Client: This site on a Leptospira beta-lactamase mixes charged glutamate and lysine with greasy leucine and isoleucine. How can a nanobody satisfy both kinds of chemistry?

The target is: MKYIIFLLIVFSASVYAEEHGLQVSKIGTNVYVHTSYKLLKDGYFPSNGLVIGTEEGVVLVDTAWGEEQTSQLLGWVSKNLKKPVIAVIITHFHEDRAGGIEILKKLNIPSYAGKRTISFLKEEGKSLPEKSLKDNDNLVFGKTKMEILFPGPGHSKDNLVVWLPKSKILFGGCLVKSAEANEIGNTKDADLKEWPKTIRKLEKSFSKISILVPGHQSWGGREGLKRTLELLEVSK

The starting nanobody is: EVQLVESGGGLVQPGRSLTLSCAASGFTLSDDVTGWYRQAPGKQRELVAAIVIGLTNYADSVKGRFTISRDNAKNSIYLQMNSLRPEDTALYYCAAYSISKGKDYWGQGTQVTVSS

Modelled complex:
């Protein structure tokens, strides 16, 4: 009798404790998408960033969604790539981008963000990135080049994108929606007037995109740019 | 009650080695950020070494000389300090950052003195 009741409680807790775990998907030579999850009202929602292997170490674009999954991401890098994380680029101030910064600081891993992102994090009393990026910045790690761009306001007033020119991969972050997205999402901090202009700037700046990685959901070719414009038009 | 208890400090000649140990109770180290910090007289506390899920990081001044390790079965972390220098003289603290609680825990510290 006691063991049966105990087993039922354990099984029930185990079933409800099963969640989407951190996933890392290879999308190119030394380039991976990390995907973490947050439990929302309608279920788990995915959030994407990048893992970039370089000759000098690993560069991350965005933390995972929160401290626990950021710790899991760092563990994955250590186990699978066996190189230190040498930089983390934060593409805007929201939790799905910046929620792991305190873990990075505890491990003395440098984080980089635009000045607007640092300002917003400071206003919210959040952990701050250590280093500032220019609106148009270039980072080079051995032979690996990364272009950092603030293309204008959109999802937030601070959103950056990251371009990998050799592989023709654009990390659009939350500025860009997945081709499968059905809604524009949370617009609390958005600039709905400027967002379409910002997307058109991306279309002009990056005529040859092999892979476009949105902040959420599936990635693919450049279709996410057009999808974002479509969703913004409907939301008017 | 959460406790972190350091041991293994002492007086040692330059070039020699020491091993520091930190045992945790009331707290599971394996899922959190744990490490060693040090504070020399008149200086701010600084990170020496940290570990999370098999990832380690070291201060530049100790790379190649110090090694952090974790024994999950004993709920303990260790700092192997080789080729000790007078500038390594400090009070060494074991620390853990609990991700679930968003809170730091500190040991009382163990003194390491490197004197010729």
């Amino acid at each position: 009798m006691k063991y049966i009741i105990f087993l039922l409680i354990v099984f029930s807790a185990s079933v409800y404790a099963e969640e989407h775990g951190l996933q890392v998907s290879k999308i190119g030579t030394n380039v991976y998408v990390h995907t973490s999850y947050k439990l929302l009202k309608d279920g788990y929602f995915p959030s994407n960033g990048l893992v970039i292997g370089t000759e000098e170490g690993v560069v991350l674009v965005d933390t995972a969604w929160g401290e626990e999954q950021t710790s899991q991401l760092l563990g994955w890098v250590s186990k699978n790539l066996k190189k230190p994380v040498i930089a983390v680029i934060i593409t805007h101030f929201h939790e799905d981008r910046a929620g792991g910064i305190e873990i990075l600081k505890k491990l003395n891993i440098p984080s980089y963000a635009g000045k607007r992102t640092i300002s917003f994090l400071k206003e919210e009393g959040k952990s701050l990135p250590e280093k500032s990026l220019k609106d148009n910045d270039n980072l080079v790690f051995g032979k690996t080049k990364m272009e950092i761009l603030f293309p204008g306001p959109g999802h937030s007033k601070d959103n950056l994108v990251v371009w990998l020119p050799k592989s023709k991969i654009l990390f659009g972050g939350c500025l860009v929606k997945s081709a499968e997205a059905n809604e524009i999402g949370n617009t609390k901090d958005a600039d709905l007037k400027e967002w379409p202009k910002t997307i058109r700037k991306l279309e002009k700046s990056f005529s040859k995109i092999s892979i476009l990685v949105p902040g959420h959901q599936s990635w693919g070719g450049r279709e996410g740019l057009k999808r974002t414009l479509e969703l913004l038009e409907v939301s008017k | 009650e959460v406790q972190l208890v350091e041991s293994g400090g002492g007086l040692v000649q330059p070039g020699r080695s020491l091993t520091l140990s930190c045992a945790a109770s009331g707290f599971t180290l394996s899922d959190d950020v744990t490490g060693w910090y040090r504070q020399a007289p008149g200086k701010q506390r600084e990170l020496v070494a940290a570990i999370v899920i098999g990832l380690t990081n070291y201060a530049d001044s100790v790379k190649g000389r110090f090694t952090i390790s974790r024994d999950n079965a004993k709920n303990s972390i260790y700092l192997q300090m080789n080729s000790l220098r007078p500038e390594d003289t400090a009070l060494y603290y074991c620390a853990a950052y609990s991700i679930s609680k968003g809170k730091d825990y500190w040991g009382q510290g163990t003194q390491v003195t490197v004197s010729s």

Consultant: We can compare each round of nanobody substitutions with the incumbent, the best design so far. All structures and binding effects here are predicted, not measured. Numbering runs sequentially along each chain, without an antibody scheme.

Client: Is A50D with Y97V predicted to bind more weakly than the starting design, or more strongly?

Consultant: Far more weakly, by prediction. The binder's Tyr97, in CDR3, hydrogen-bonds to target Glu67 and lies against Glu102, Ile103 and Lys106. Its Ala50, in CDR2, only grazes target Lys106 and Leu107. The variant has no reliable placement, and this pairing cannot apportion blame. The starting design stays.

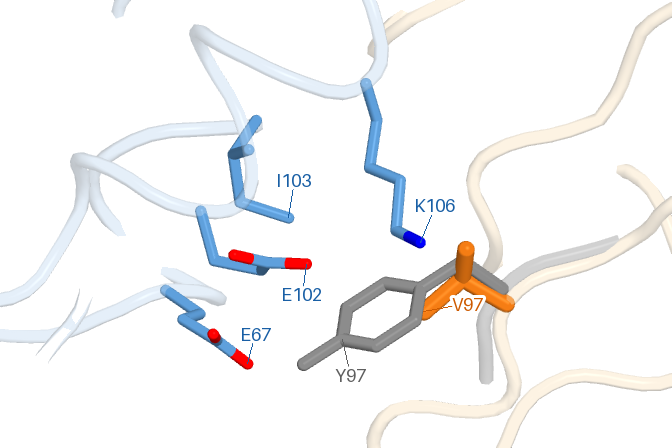
Y97V overlaid on the earlier pose, with the old side chain gray, the new one orange, and target Glu67, Glu102, Ile103 and Lys106 blue. Dashes in these pictures mark polar contacts in a single prediction; the text follows the consensus of the predictions, so the two can differ.

Client: Weaker or stronger: the binder with G102K?

Consultant: Much stronger, as modelled. Gly102 in CDR3 has no steady contact, whereas lysine forms a salt bridge with target Glu67. Pairing with that acid plausibly explains the gain. This becomes the incumbent.

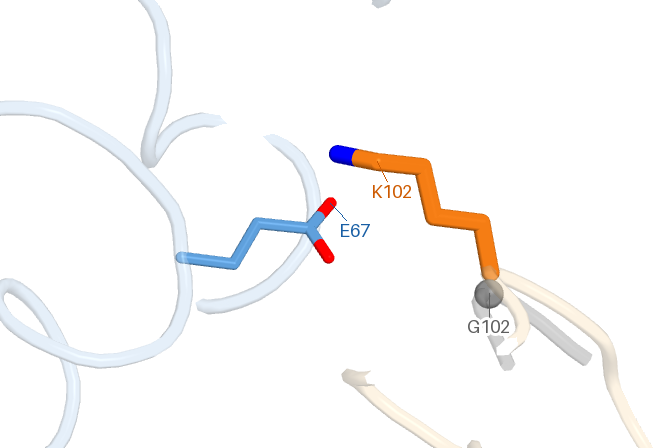
G102K beside target Glu67.

Client: For predicted binding, is I99F an upgrade or a downgrade?

Consultant: A downgrade, as computed. Both side chains at this CDR3 position touch target Glu67, Glu68 and Ile103, but the binder's framework Leu47 loses contact with target Asn108. The larger ring may shift how the nanobody sits. Ile99 stays.

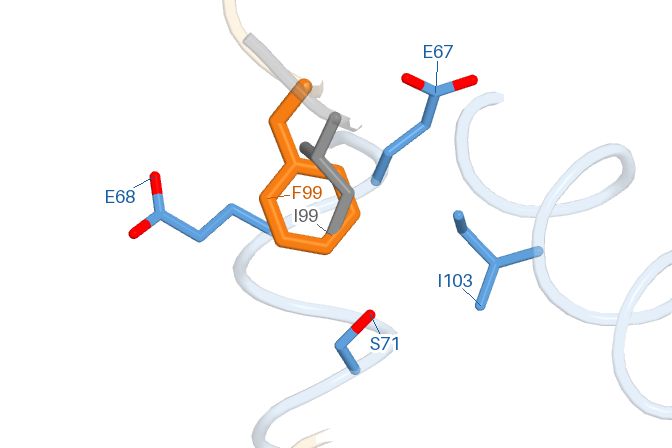
I99F with target Glu67, Glu68, Ser71 and Ile103.

Client: Is the Y97F variant expected to hold on more tightly?

Consultant: Seemingly not; its modelled grip loosens sharply. Phenylalanine retains the ring but lacks the hydroxyl that bonds to target Glu67, and no convincing complex emerges. That suggests the hydrogen bond is central, and Tyr97 stays.

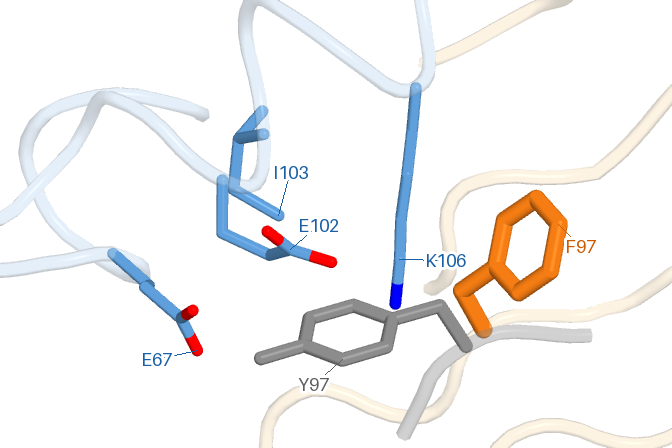
Y97F with target Glu67, Glu102, Ile103 and Lys106.

Client: Is V33W with D104Q expected to bind more weakly than the incumbent, or more strongly?

Consultant: Far more weakly, the prediction says, so both are dropped. The binder's Val33, in CDR1, rests against target Ile103 and Lys106. Its Asp104, in CDR3, forms a salt bridge with that lysine, though close to the like-charged target Glu102. The variant's position is uncertain; tryptophan's bulk, the lost charge or both could be responsible.

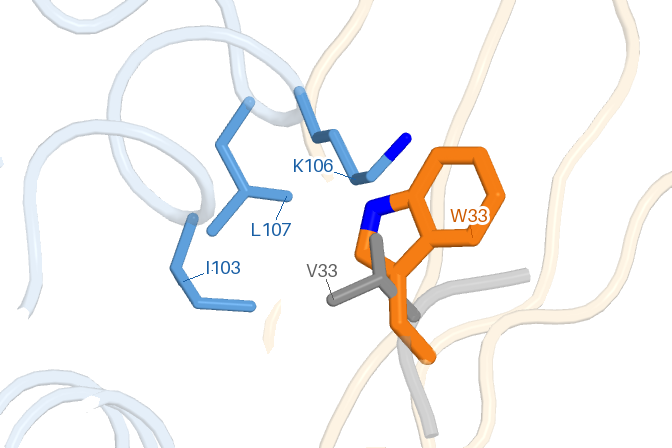
V33W with target Ile103, Lys106 and Leu107.

Client: Weaker or stronger: Y97V alone?

Consultant: Much weaker, as computed, and it is discarded. No dependable binding arrangement appears. Valine offers neither tyrosine's hydroxyl for target Glu67 nor its broad packing surface, and it does damage without A50D.

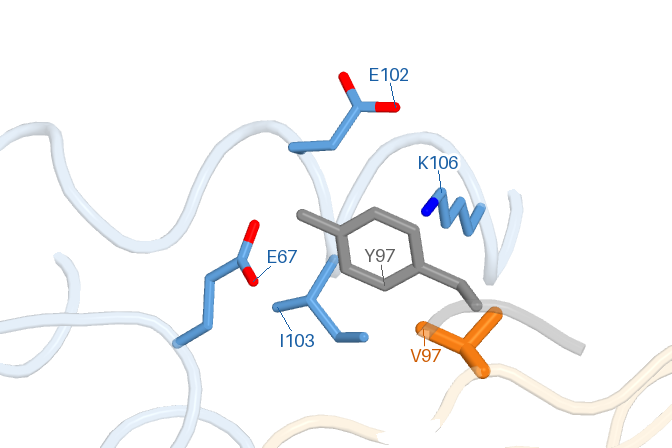
Y97V with target Glu67, Glu102, Ile103 and Lys106.

Client: Is N57L an upgrade or a downgrade?

Consultant: Neither; a sideways move in predicted binding. Asn57 in CDR2 hydrogen-bonds to the backbone of target Leu107, while leucine nestles against that residue instead. Elsewhere, binder Val33, Val52 and Ile53 lose contacts with target Ile103, Leu107 and Ser71, respectively. The new nonpolar contact may offset those losses. The incumbent stands.

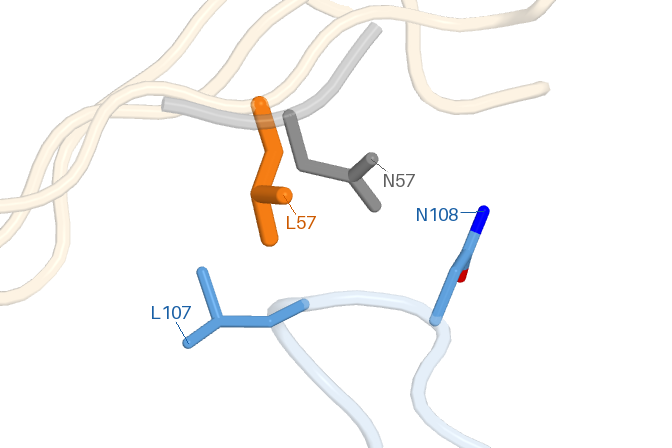
N57L beside target Leu107 and Asn108.

Client: Is I99H expected to give a tighter hold?

Consultant: Seemingly not; the predicted grip loosens. Histidine touches target Glu67 but gives up isoleucine's contacts with Glu68 and Ile103. A flat, polar ring probably fills this spot less well, so Ile99 remains.

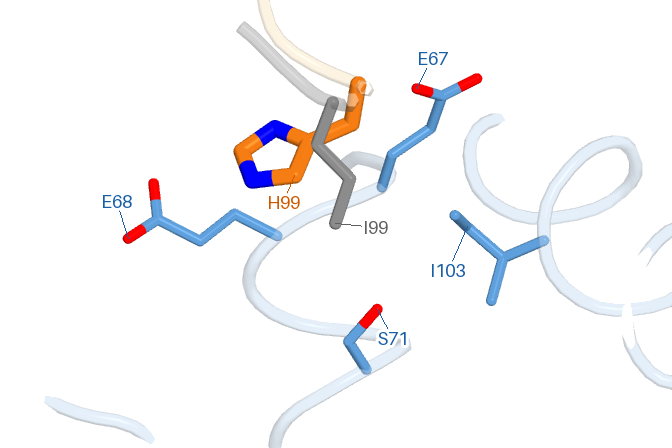
I99H with target Glu67, Glu68, Ser71 and Ile103.

Client: Is I99R predicted to bind more weakly or more strongly?

Consultant: More weakly, as modelled, so it is set aside. Arginine touches the same three target residues as isoleucine but gains no salt bridge with either glutamate. Contacts alone don't explain the drop; taken with phenylalanine and histidine, it suggests a preference for isoleucine's compact, branched shape.

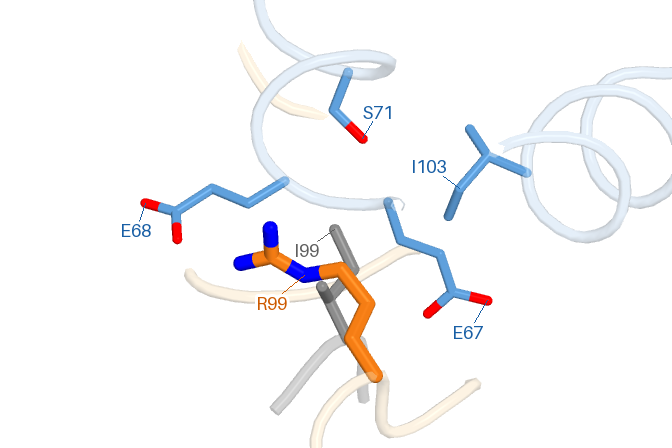
I99R with target Glu67, Glu68, Ser71 and Ile103.

Client: Weaker or stronger: the binder with N57D?

Consultant: Far weaker, by prediction. Aspartate loses the backbone hydrogen bond and merely brushes target Leu107 and Asn108, while binder Leu47 parts from Asn108. Unable to donate that bond like asparagine or pack like leucine, it may pay for shedding water with little return. Asn57 stays.

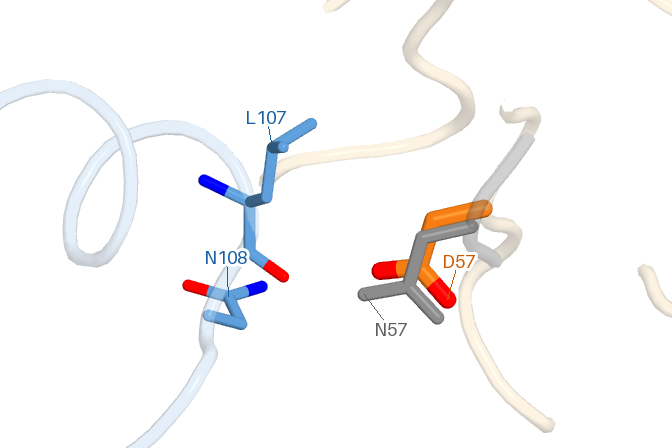
N57D beside target Leu107 and Asn108.

Client: Is K102V with D104E an upgrade or a downgrade?

Consultant: A large predicted downgrade, so neither is kept. Binder Lys102 and Asp104 form salt bridges with target Glu67 and Lys106, respectively, and the variant cannot be placed with confidence. Valine removes one charge, while glutamate moves the other farther out. Either could contribute.

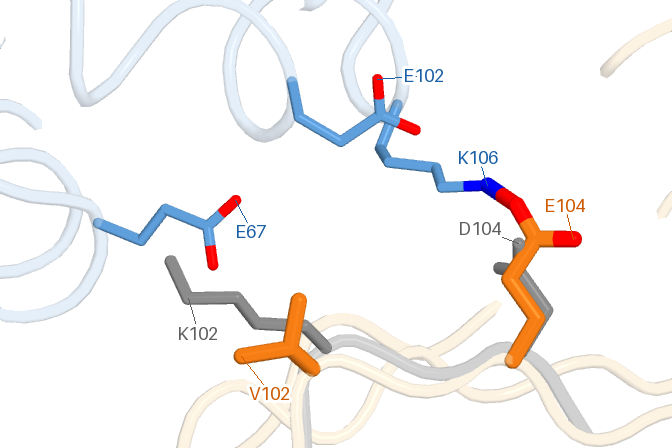
K102V and D104E with target Glu67, Glu102 and Lys106.

Client: Is the A50Y variant predicted to hold on more tightly?

Consultant: Seemingly not; its computed grip loosens greatly. Tyrosine presses against target Leu107, which alanine hardly reaches, but binder Val33 and Leu47 lose target Ile103 and Asn108. The ring may wedge the surfaces apart. Ala50 stays.

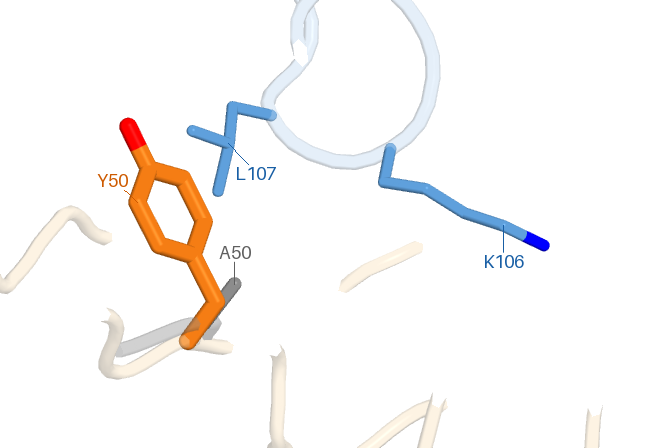
A50Y beside target Lys106 and Leu107.

Client: Is L55Y expected to bind more weakly or more strongly?

Consultant: Far more strongly, the prediction says. Leu55 in CDR2 touches target Leu74 and Ser78. Tyrosine keeps both, adds Pro84, Val85, Leu107 and Ile109, and hydrogen-bonds to Val85's backbone. Binder Ile53 also gains contact with target Gly75. The ring apparently covers a nonpolar patch while its hydroxyl finds a polar partner. L55Y joins G102K in the incumbent.

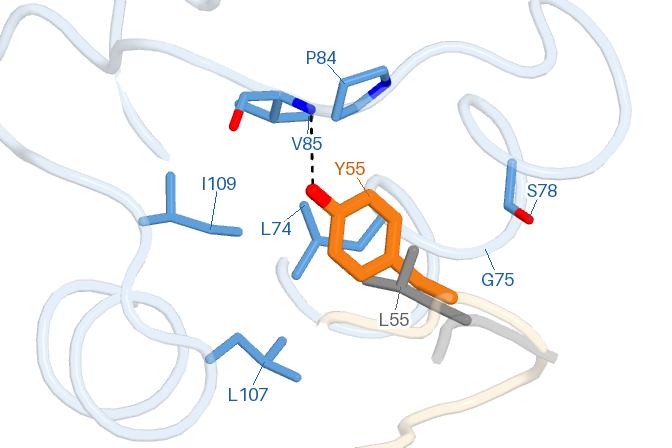
L55Y with target Leu74, Ser78, Pro84, Val85, Leu107 and Ile109.

Client: Weaker or stronger: T34G with I53L?

Consultant: Stronger, as modelled, and both are kept. Position 34 in CDR1 has no steady target contact before or after. In CDR2, Leu53 retains target Ser71 and Gln72 but loses Gly75. Binder Ala50 now settles against target Leu107, while binder Val33 leaves target Ile103. These exchanges don't clearly explain the gain, and neither substitution can take sole credit.

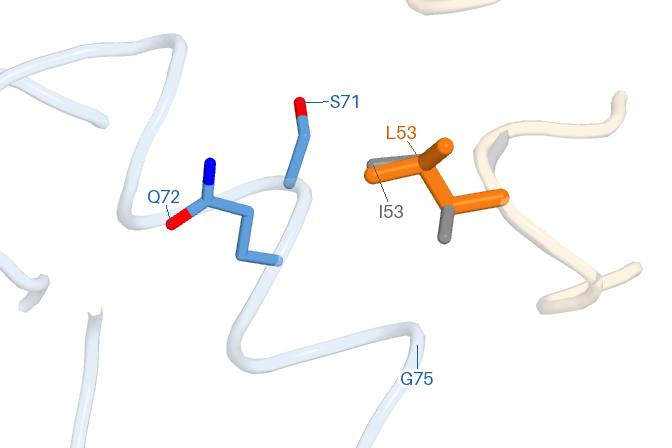
I53L with target Ser71, Gln72 and Gly75.

Client: Which design is best overall?

Consultant: The one carrying T34G, I53L, L55Y and G102K. It has a confidently modelled interface and is predicted to bind far better than the start.

Its sequence is: EVQLVESGGGLVQPGRSLTLSCAASGFTLSDDVGGWYRQAPGKQRELVAAIVLGYTNYADSVKGRFTISRDNAKNSIYLQMNSLRPEDTALYYCAAYSISKKKDYWGQGTQVTVSS

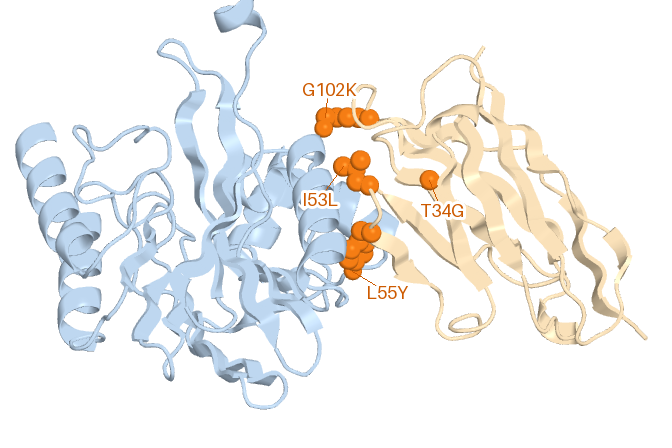
The final complex, with the target pale blue, the binder pale orange, and side chains that differ from the start as orange spheres.

Client: So what does this target want from a binder?

Consultant: The predictions favor a CDR3 that meets the charged patch: Tyr97's hydroxyl and Lys102's positive charge for target Glu67, with compact, branched Ile99 against target Ile103. Binder Asp104 pairs with target Lys106 and Val33 leans on it, though their separate contributions are unresolved.

In CDR2, they favor Tyr55 spanning the nonpolar patch to target Val85's backbone, a small residue at 50, and neutral asparagine or leucine at 57 beside target Leu107. Binder Leu53 and Gly34 are supported only as a pair. The predictions argue against losing the tyrosine at 97, placing rings or arginine at 99, crowding position 50, or putting a negative charge at 57.